# Fitting a nanobody to a helical site on a DUF6074 protein

The site on this DUF6074 family protein, from an unclassified Mesorhizobium, is mostly helical and mixes nonpolar side chains with charges of both signs. A binder has to cover the greasy surface without cutting polar groups off from water and leaving them unpaired. All structures and binding effects here are computed estimates that await experimental confirmation.

Target sequence: MCIPLYRQRRIVSVVAEALSSKDGEHANRFLRQTARNLLRQLVASGVAVETAEEEVRMLLYVVLGEMQRNSVGGRK

Starting nanobody: EVQLVESGGGLVQPGRSLTLSCAASGFTVSEYIMGWYRQAPGKQRELVAAINSRVTYYADSVKGRFTISRDNAKNSIYLQMNSLRPEDTALYYCAASRQDSISNYWGQGTQVTVSS

Folding the sequences together gives this model.
């Protein structure tokens, strides 16, 4: 059984870095695709759907927080 | 109407424990992503721990030492901080976000200072 994705710091950093290289529409498309792919992977690995949804939501929250941490002067 | 009020900060010696509390009003804590952030002088604010309806998250720097919890009856969240180190010194903020939002409501912060 895999460790939940939001707990894997390397994955959080990779997703955050990929997002920072995209503009608004491309970033939104990437987030939706990433969320769908992660949800499918978790469910396929045996995670209950409701738990998988909450894990994906937590991952996105952590990723967006990481991106805001890297933003200087414009985000508060 | 939305308010987050932190308490429990203070000055403690390394190795000791503190419990932070965050009382929420204007929304139900179990329906939001709740988090604890901290900001040390000269550093960016960082997410320390978060909790949603089924899942908890901890930053690597605090895993095994800090525990986030929720008390729905008191509409509050807590951060139990054990084995405190000088590098945990920071202003600690309670935060709340709707589950599909990228923005947080913030409390005023409570200072934690870990020093001999």
């Amino acid at each position: 059984m895999c460790i939940p994705l939001y707990r894997q710091r390397r994955i959080v950093s990779v997703v955050a870095e990929a997002l920072s290289s995209k503009d608004g529409e491309h970033a939104n498309r990437f987030l939706r695709q990433t969320a769908r792919n992660l949800l499918r992977q978790l469910v396929a690995s045996g995670v209950a759907v409701e738990t998988a949804e909450e894990e994906v939501r937590m991952l996105l929250y952590v990723v967006l927080g990481e991106m805001q941490r890297n933003s200087v002067g414009g985000r508060k | 109407e939305v308010q987050l009020v932190e308490s429990g900060g203070g000055l403690v010696q390394p190795g000791r424990s503190l419990t932070l509390s965050c009382a929420a009003s204007g929304f139900t804590v179990s329906e939001y992503i709740m988090g604890w952030y901290r900001q040390a002088p000269g550093k960016q604010r960082e997410l320390v721990a978060a909790i949603n309806s089924r899942v908890t998250y901890y930053a690597d720097s605090v895993k095994g030492r800090f525990t986030i919890s929720r008390d729905n009856a008191k509409n509050s969240i807590y951060l139990q901080m054990n084995s405190l180190r000088p590098e945990d010194t920071a202003l600690y903020y309670c935060a709340a976000s709707r589950q599909d939002s990228i923005s947080n409501y913030w409390g005023q912060g409570t200072q934690v200072t870990v020093s001999s």

Numbering runs sequentially along each chain, not by an antibody scheme. Every change is in the nanobody, whose binding loops are CDR1, CDR2 and CDR3. Each design is made from, and compared with, the best design so far.

## 1. Positions 52 and 57

The first design puts tyrosine in place of Asn52 and asparagine in place of Tyr57, both in CDR2. Asn52 hydrogen-bonds to target Glu54 and touches Met58, while Tyr57 rests against target Tyr6, Met58 and Val62. In the prediction, the pair appears to impair binding. No reliable pose emerges, and neither change can be blamed alone.

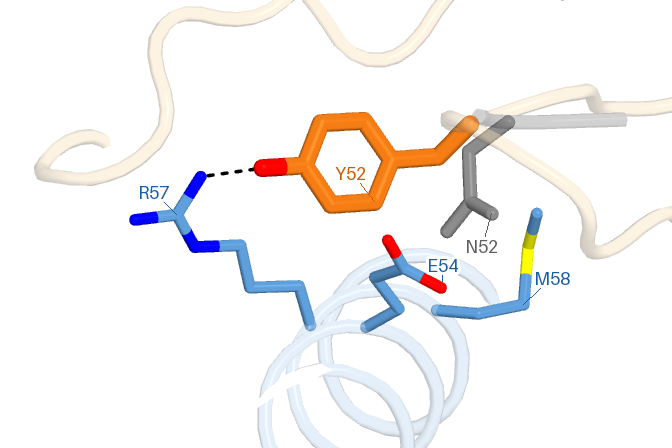
Tyrosine (orange, new) in place of Asn52 (gray, old), with target Glu54, Arg57 and Met58 (blue). The close-ups each come from a single predicted structure, whose polar contacts are dashed; the text follows the consensus of the predictions, so the two can differ.

## 2. Positions 33 and 97

Tyrosine goes in place of Ile33 in CDR1, and arginine in place of Ser97 in CDR3. Ile33 leans on target Tyr61, which Ser97 only grazes. Predicted affinity is far lower than for the starting nanobody. The binding geometry is uncertain, but two larger side chains may crowd Tyr61.

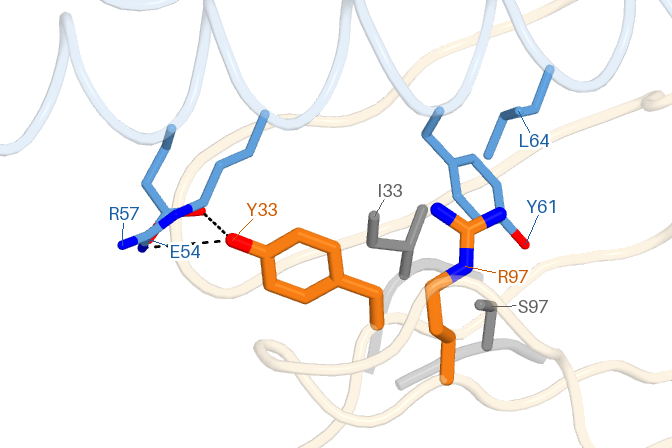
Tyrosine in place of Ile33 and arginine in place of Ser97, with target Glu54, Arg57, Tyr61 and Leu64.

## 3. Position 52

Lysine in place of Asn52 alters a hydrogen-bond partner of target Glu54. For this variant, modelled binding probably deteriorates. There is no dependable structure to explain why, but offering Glu54 an opposite charge seems insufficient.

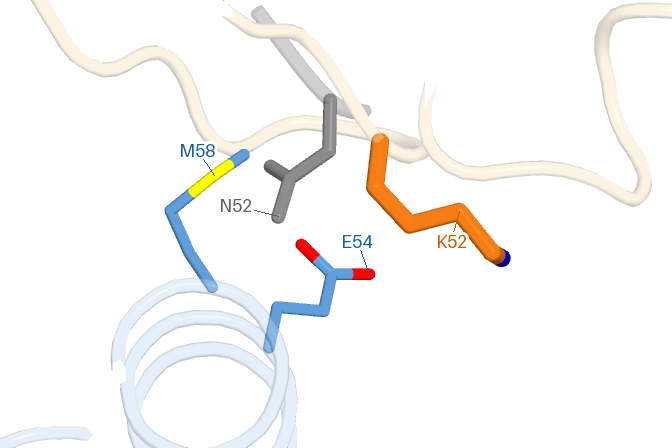
Lysine in place of Asn52, with target Glu54 and Met58.

## 4. Positions 33 and 54

This design has serine in place of Ile33, which touches target Tyr61, and tyrosine in place of Arg54, a CDR2 residue lying along target Glu50, Thr51 and Glu54. Together they appear to weaken predicted binding. The pose is unresolved, though losing either nonpolar contact or a positive charge beside two glutamates could be costly.

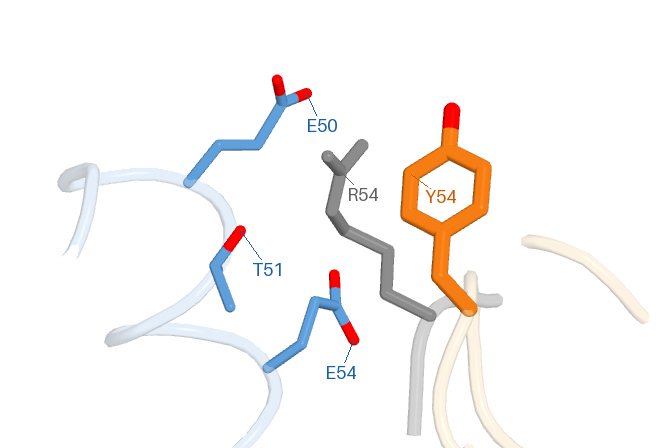
Tyrosine in place of Arg54, with target Glu50, Thr51 and Glu54.

## 5. Position 97

Asparagine in place of Ser97 enlarges a side chain that just reaches target Tyr61. Computed affinity is similar, so the starting nanobody stays. Asn97 sits more fully against Tyr61, but binder Gln99 leaves target Arg57, and these effects may offset each other.

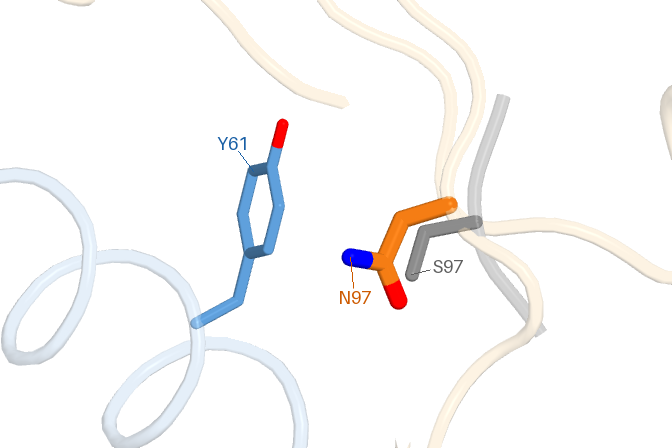
Asparagine in place of Ser97, with target Tyr61.

## 6. Positions 53 and 56

CDR2 takes tyrosine in place of Ser53 and lysine in place of Thr56. Ser53 hydrogen-bonds to target Glu54, and the Thr56 backbone to target Tyr6 and Arg7. Modelled binding probably remains about the same, and neither change is kept.

Tyr53 rests on Glu54, and Lys56 only brushes target Tyr6 and Met58. Binder Arg54 gains a salt bridge to Glu54, perhaps making up for the hydrogen bonds lost at binder positions 52, 53 and 56.

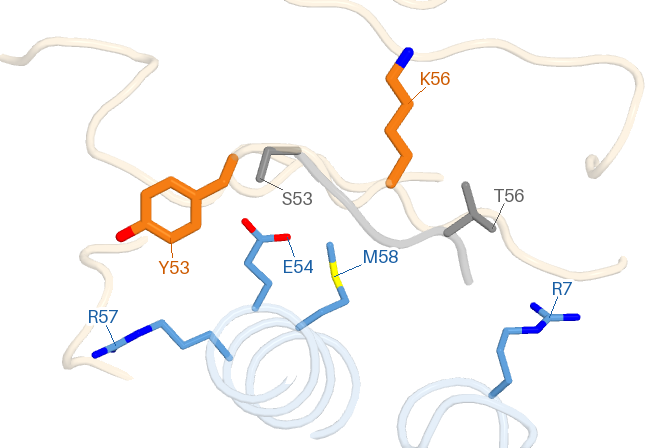
Tyrosine in place of Ser53 and lysine in place of Thr56, with target Arg7, Glu54, Arg57 and Met58.

## 7. Positions 33 and 102

Valine goes in place of both Ile33, against target Tyr61, and Ile102, a CDR3 residue against target Leu64. The pair appears to improve predicted binding, making this the best design so far.

Val33 touches target Arg57, Met58 and Tyr61. Val102 meets target Ala27 and Leu64, and its backbone hydrogen-bonds to Asn28. Target Tyr61 also switches its hydrogen bond from binder Tyr37 to the backbone of binder Gly35, while Tyr37 gains contact with target Gly65 and Gln68. Slightly smaller side chains seem to let the surfaces settle closer, although this design cannot divide the credit.

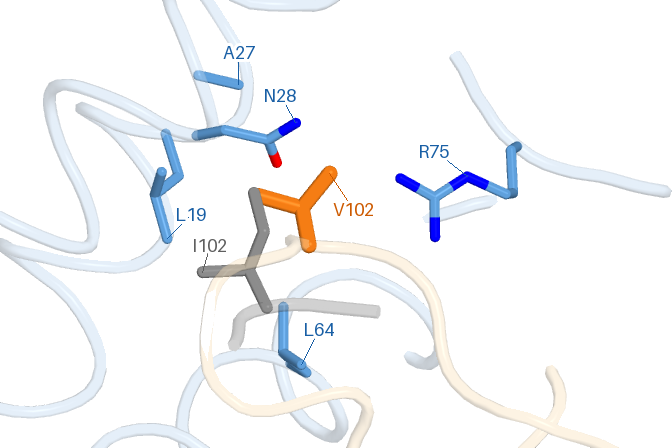
Valine in place of Ile102, with the old binder laid onto the new pose beside target Ala27, Asn28 and Leu64.

## 8. Position 100

Phenylalanine in place of Asp100 changes a CDR3 residue that lies against target Arg32. Predicted affinity is lower than for the best design so far. The ring touches target Ala35 and Leu60 instead, which probably does not repay removing an acidic neighbor from the arginine.

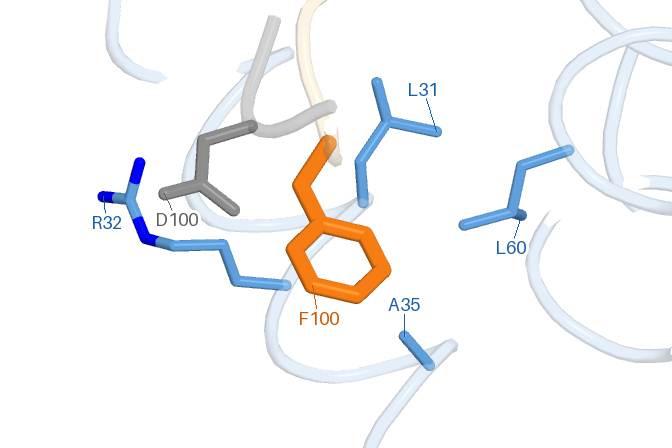
Phenylalanine in place of Asp100, with target Leu31, Arg32, Ala35 and Leu60.

## 9. Position 53

Methionine goes in place of Ser53, a hydrogen-bond partner of target Glu54. For this variant, computed binding probably weakens. Met53 touches Glu54 without bonding to it. Binder Val33 also loses target Arg57 and Met58, and target Tyr61 returns from binder Gly35 to Tyr37, suggesting that the closer fit is disturbed.

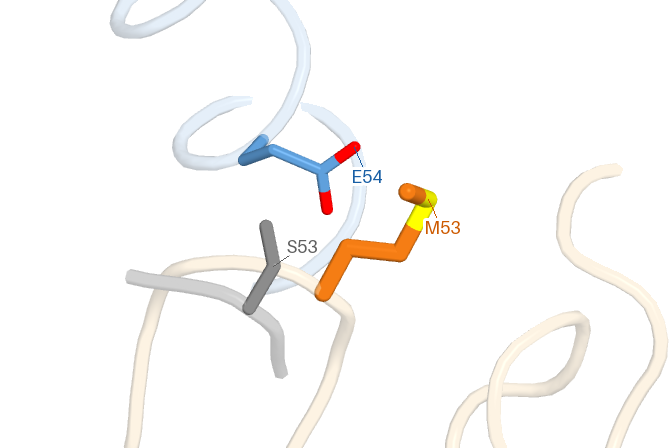
Methionine in place of Ser53, with target Glu54.

## 10. Position 35

Leucine in place of Gly35 adds a side chain where the CDR1 backbone hydrogen-bonds to target Tyr61. This appears to impair predicted binding severely. No trustworthy pose results, but leucine plausibly fills space that the Tyr61 ring needs.

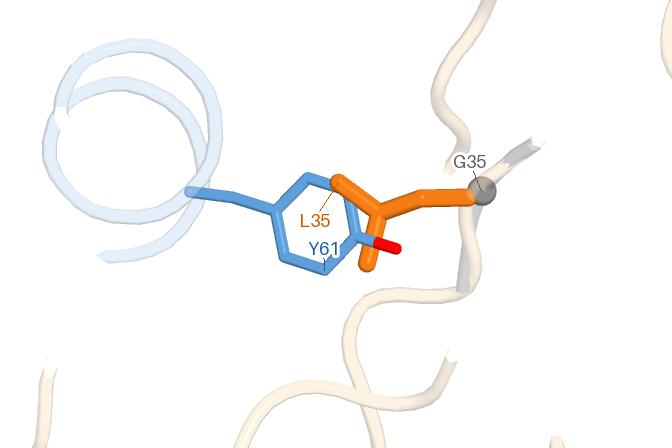
Leucine in place of Gly35, laid onto the earlier design's pose beside target Tyr61.

## 11. Position 101

CDR3 receives arginine in place of Ser101, which only skims target Asn28, Leu31 and Leu64. Predicted affinity is higher, and Arg101 is carried forward with both valines.

Arg101 lies against Asn28. The backbone of binder Asp100 gains a hydrogen bond to target Arg32, binder Val102 reaches target Leu31, and binder Arg54 hydrogen-bonds to target Thr51 while leaving Glu50. The long side chain may help seat CDR3 along the helix.

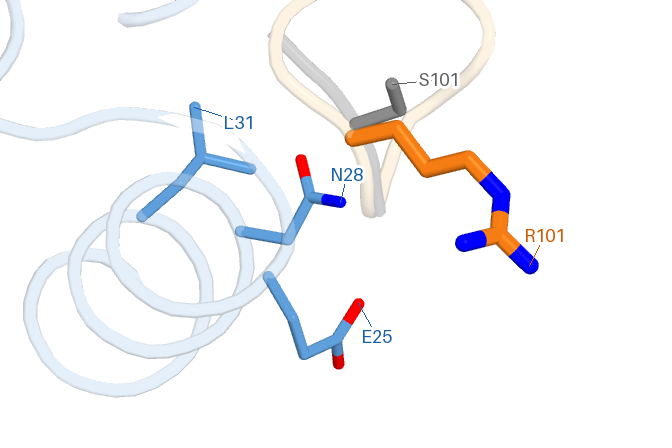
Arginine in place of Ser101, with target Glu25, Asn28 and Leu31.

## 12. Positions 99 and 102

This design puts asparagine in place of Gln99 and leucine in place of Val102. Gln99 scarcely meets target Leu31, whereas Val102 nestles among target Ala27, Leu31, Leu64 and Met67. Modelled binding probably deteriorates.

Asn99 touches target Arg57. Leu102 contacts only target Leu31 and Leu60 and loses the backbone bond to Asn28, and the bond from binder Gly35 to target Tyr61 also goes. Leucine may fit poorly, but its effect is not isolated.

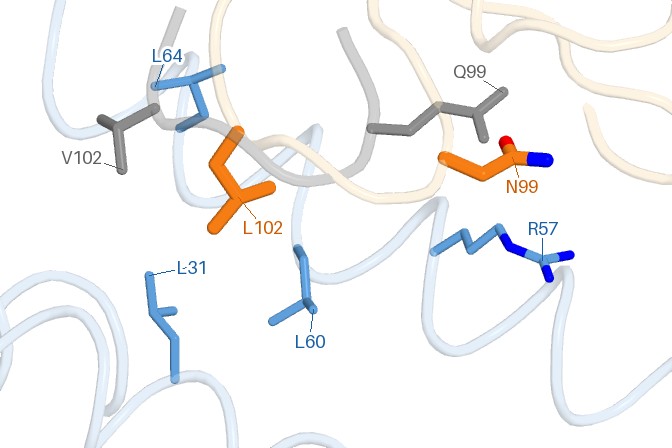
Leucine in place of Val102 and asparagine in place of Gln99, with the old binder laid onto the new pose beside target Leu31, Arg57, Leu60 and Leu64.

## 13. Position 101

Glutamine goes in place of Arg101, which rests on target Asn28. The change appears to reduce predicted binding. Gln101 makes only glancing contact with target Asn28 and Leu31, much as serine does. Arginine's reach or charge may therefore matter.

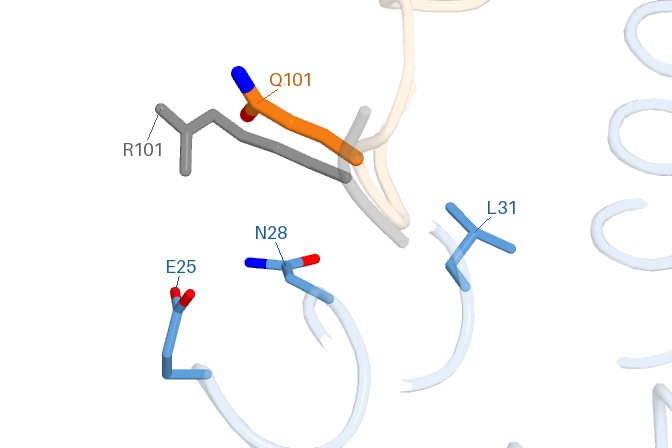
Glutamine in place of Arg101, with target Glu25, Asn28 and Leu31.

## 14. Positions 35 and 103

Tryptophan in place of Gly35 comes with tyrosine in place of Ser103. The Gly35 backbone bonds to target Tyr61, and Ser103 in CDR3 grazes target Leu64. Computed affinity is far lower, and the pose cannot be placed reliably. Crowding at position 35 would agree with the leucine result, although Tyr103 may contribute.

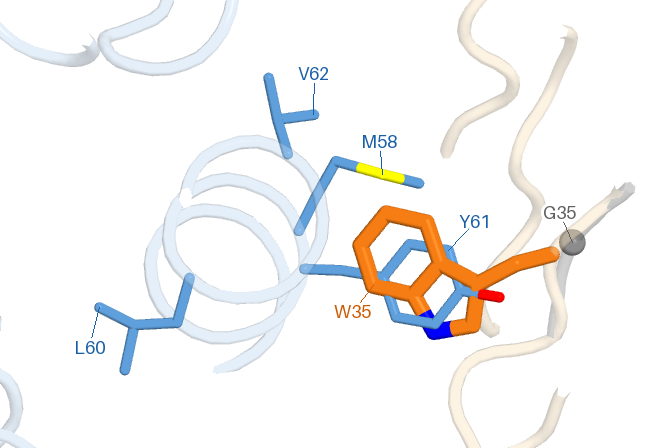
Tryptophan in place of Gly35, laid onto the earlier design's pose beside target Met58, Leu60, Tyr61 and Val62.

## 15. Position 57

Methionine in place of Tyr57 puts a flexible chain where a ring covers target Tyr6, Met58 and Val62. Predicted binding probably deteriorates sharply. The nanobody adopts a different pose, with Met57 against target Arg57, Leu60, Tyr61 and Leu64. The broad, rigid ring seems to help hold the original orientation.

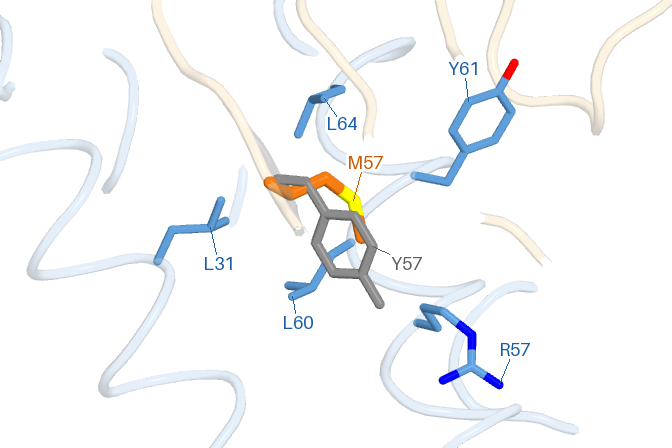
Methionine in place of Tyr57, with the old binder laid onto the new pose beside target Arg57, Leu60, Tyr61 and Leu64.

## 16. Position 52

Tyrosine goes in place of Asn52, this time alone. Asn52 hydrogen-bonds to both the backbone and side chain of target Glu54 and touches Met58. The change appears to improve modelled binding and is carried forward.

Tyr52 lies against target Glu54 and Arg57 and hydrogen-bonds to the latter, while binder Arg54 forms a salt bridge with Glu54. A ring with a polar tip may suit these charged neighbors better than asparagine or lysine does. The loss in design 1 could thus reflect the accompanying change at position 57 or the earlier sequence background.

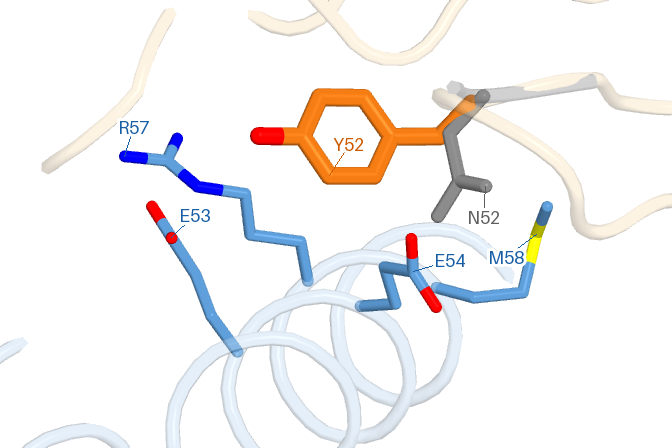
Tyrosine in place of Asn52, with target Glu53, Glu54, Arg57 and Met58.

## 17. Position 99

Tryptophan goes in place of Gln99, now in faint contact with target Arg57. Predicted affinity is lower than for the best design so far. Trp99 reaches target Arg32, Ala35 and Arg57, while binder Arg54 loses its packing against target Glu54. These contacts do not clearly explain the decline.

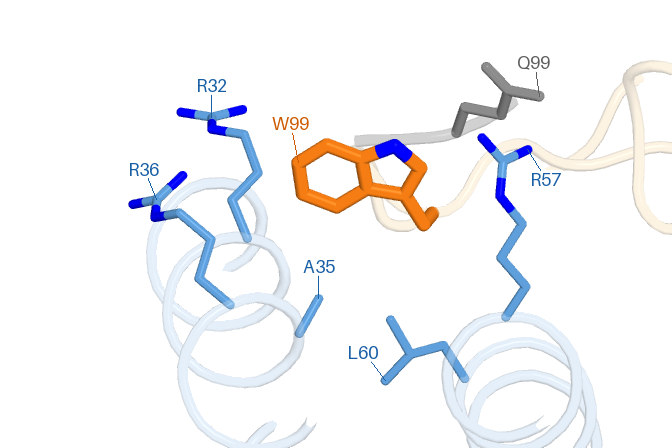
Tryptophan in place of Gln99, with target Arg32, Ala35 and Arg57.

## 18. Position 33

Isoleucine in place of Val33 restores the starting residue where valine touches target Arg57, Met58 and Tyr61. For this variant, computed binding probably weakens greatly.

Ile33 misses Met58, and the hydrogen bond of Tyr61 moves back from binder Gly35 to Tyr37. This single change shows that valine matters in the present background, presumably because one extra carbon props the surfaces apart.

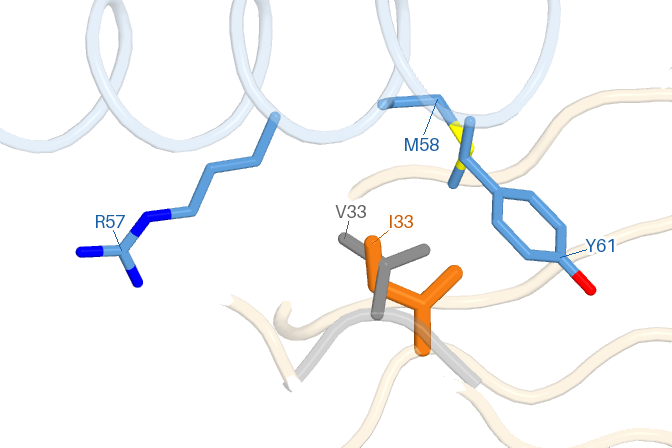
Isoleucine in place of Val33, with target Arg57, Met58 and Tyr61.

## 19. Position 34

Isoleucine in place of Met34 alters a CDR1 residue that hardly reaches target Tyr61. It appears to have little effect on predicted binding and is not kept. Ile34 makes equally slight contact, suggesting that this side chain contributes little to the interface.

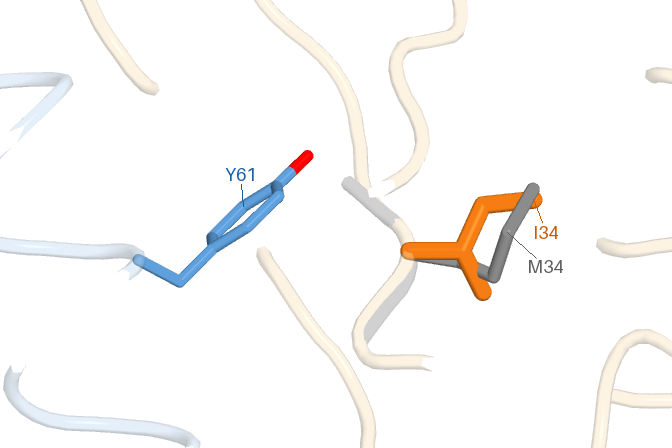
Isoleucine in place of Met34, with target Tyr61.

## What the target wants from a binder

The best overall is design 16, predicted to bind far better than the start. It has valine in place of Ile33, tyrosine in place of Asn52, arginine in place of Ser101 and valine in place of Ile102.

Final nanobody: EVQLVESGGGLVQPGRSLTLSCAASGFTVSEYVMGWYRQAPGKQRELVAAIYSRVTYYADSVKGRFTISRDNAKNSIYLQMNSLRPEDTALYYCAASRQDRVSNYWGQGTQVTVSS

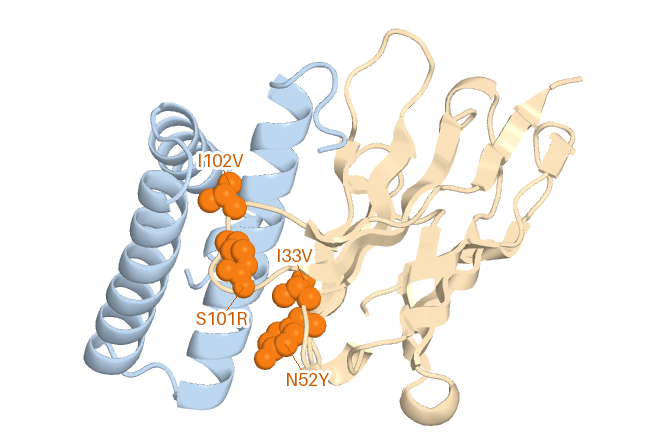
The final complex, with the target pale blue, the binder pale orange and side chains that differ from the start as orange spheres.

The predictions favor a close fit around target Tyr61. Binder Val33, Tyr37, Leu47, Ala50 and Ser97 surround it, and the backbones of Gly35 and Ala95 hydrogen-bond to it. Position 33 does best with a compact nonpolar side chain, and position 35 with none.

In CDR2, they favor Tyr57 over target Met58 and Val62, Tyr52 beside target Arg57, and a small hydrogen-bonding Ser53 and positive Arg54 at target Glu54. In CDR3, they favor acidic Asp100 by target Arg32, long Arg101 on target Asn28, and compact Val102 among target Ala27, Leu31, Leu64 and Met67. Framework contacts, including a salt bridge from binder Asp60 to target Arg9, complete the interface but remain untested by any change.

The predictions argue against added bulk at binder positions 33 and 35, removal of the ring at 57, and large aromatics at 99 or 100. Changes that break the bond between binder Gly35 and target Tyr61 also deserve caution, since its loss repeatedly accompanies weaker predicted binding.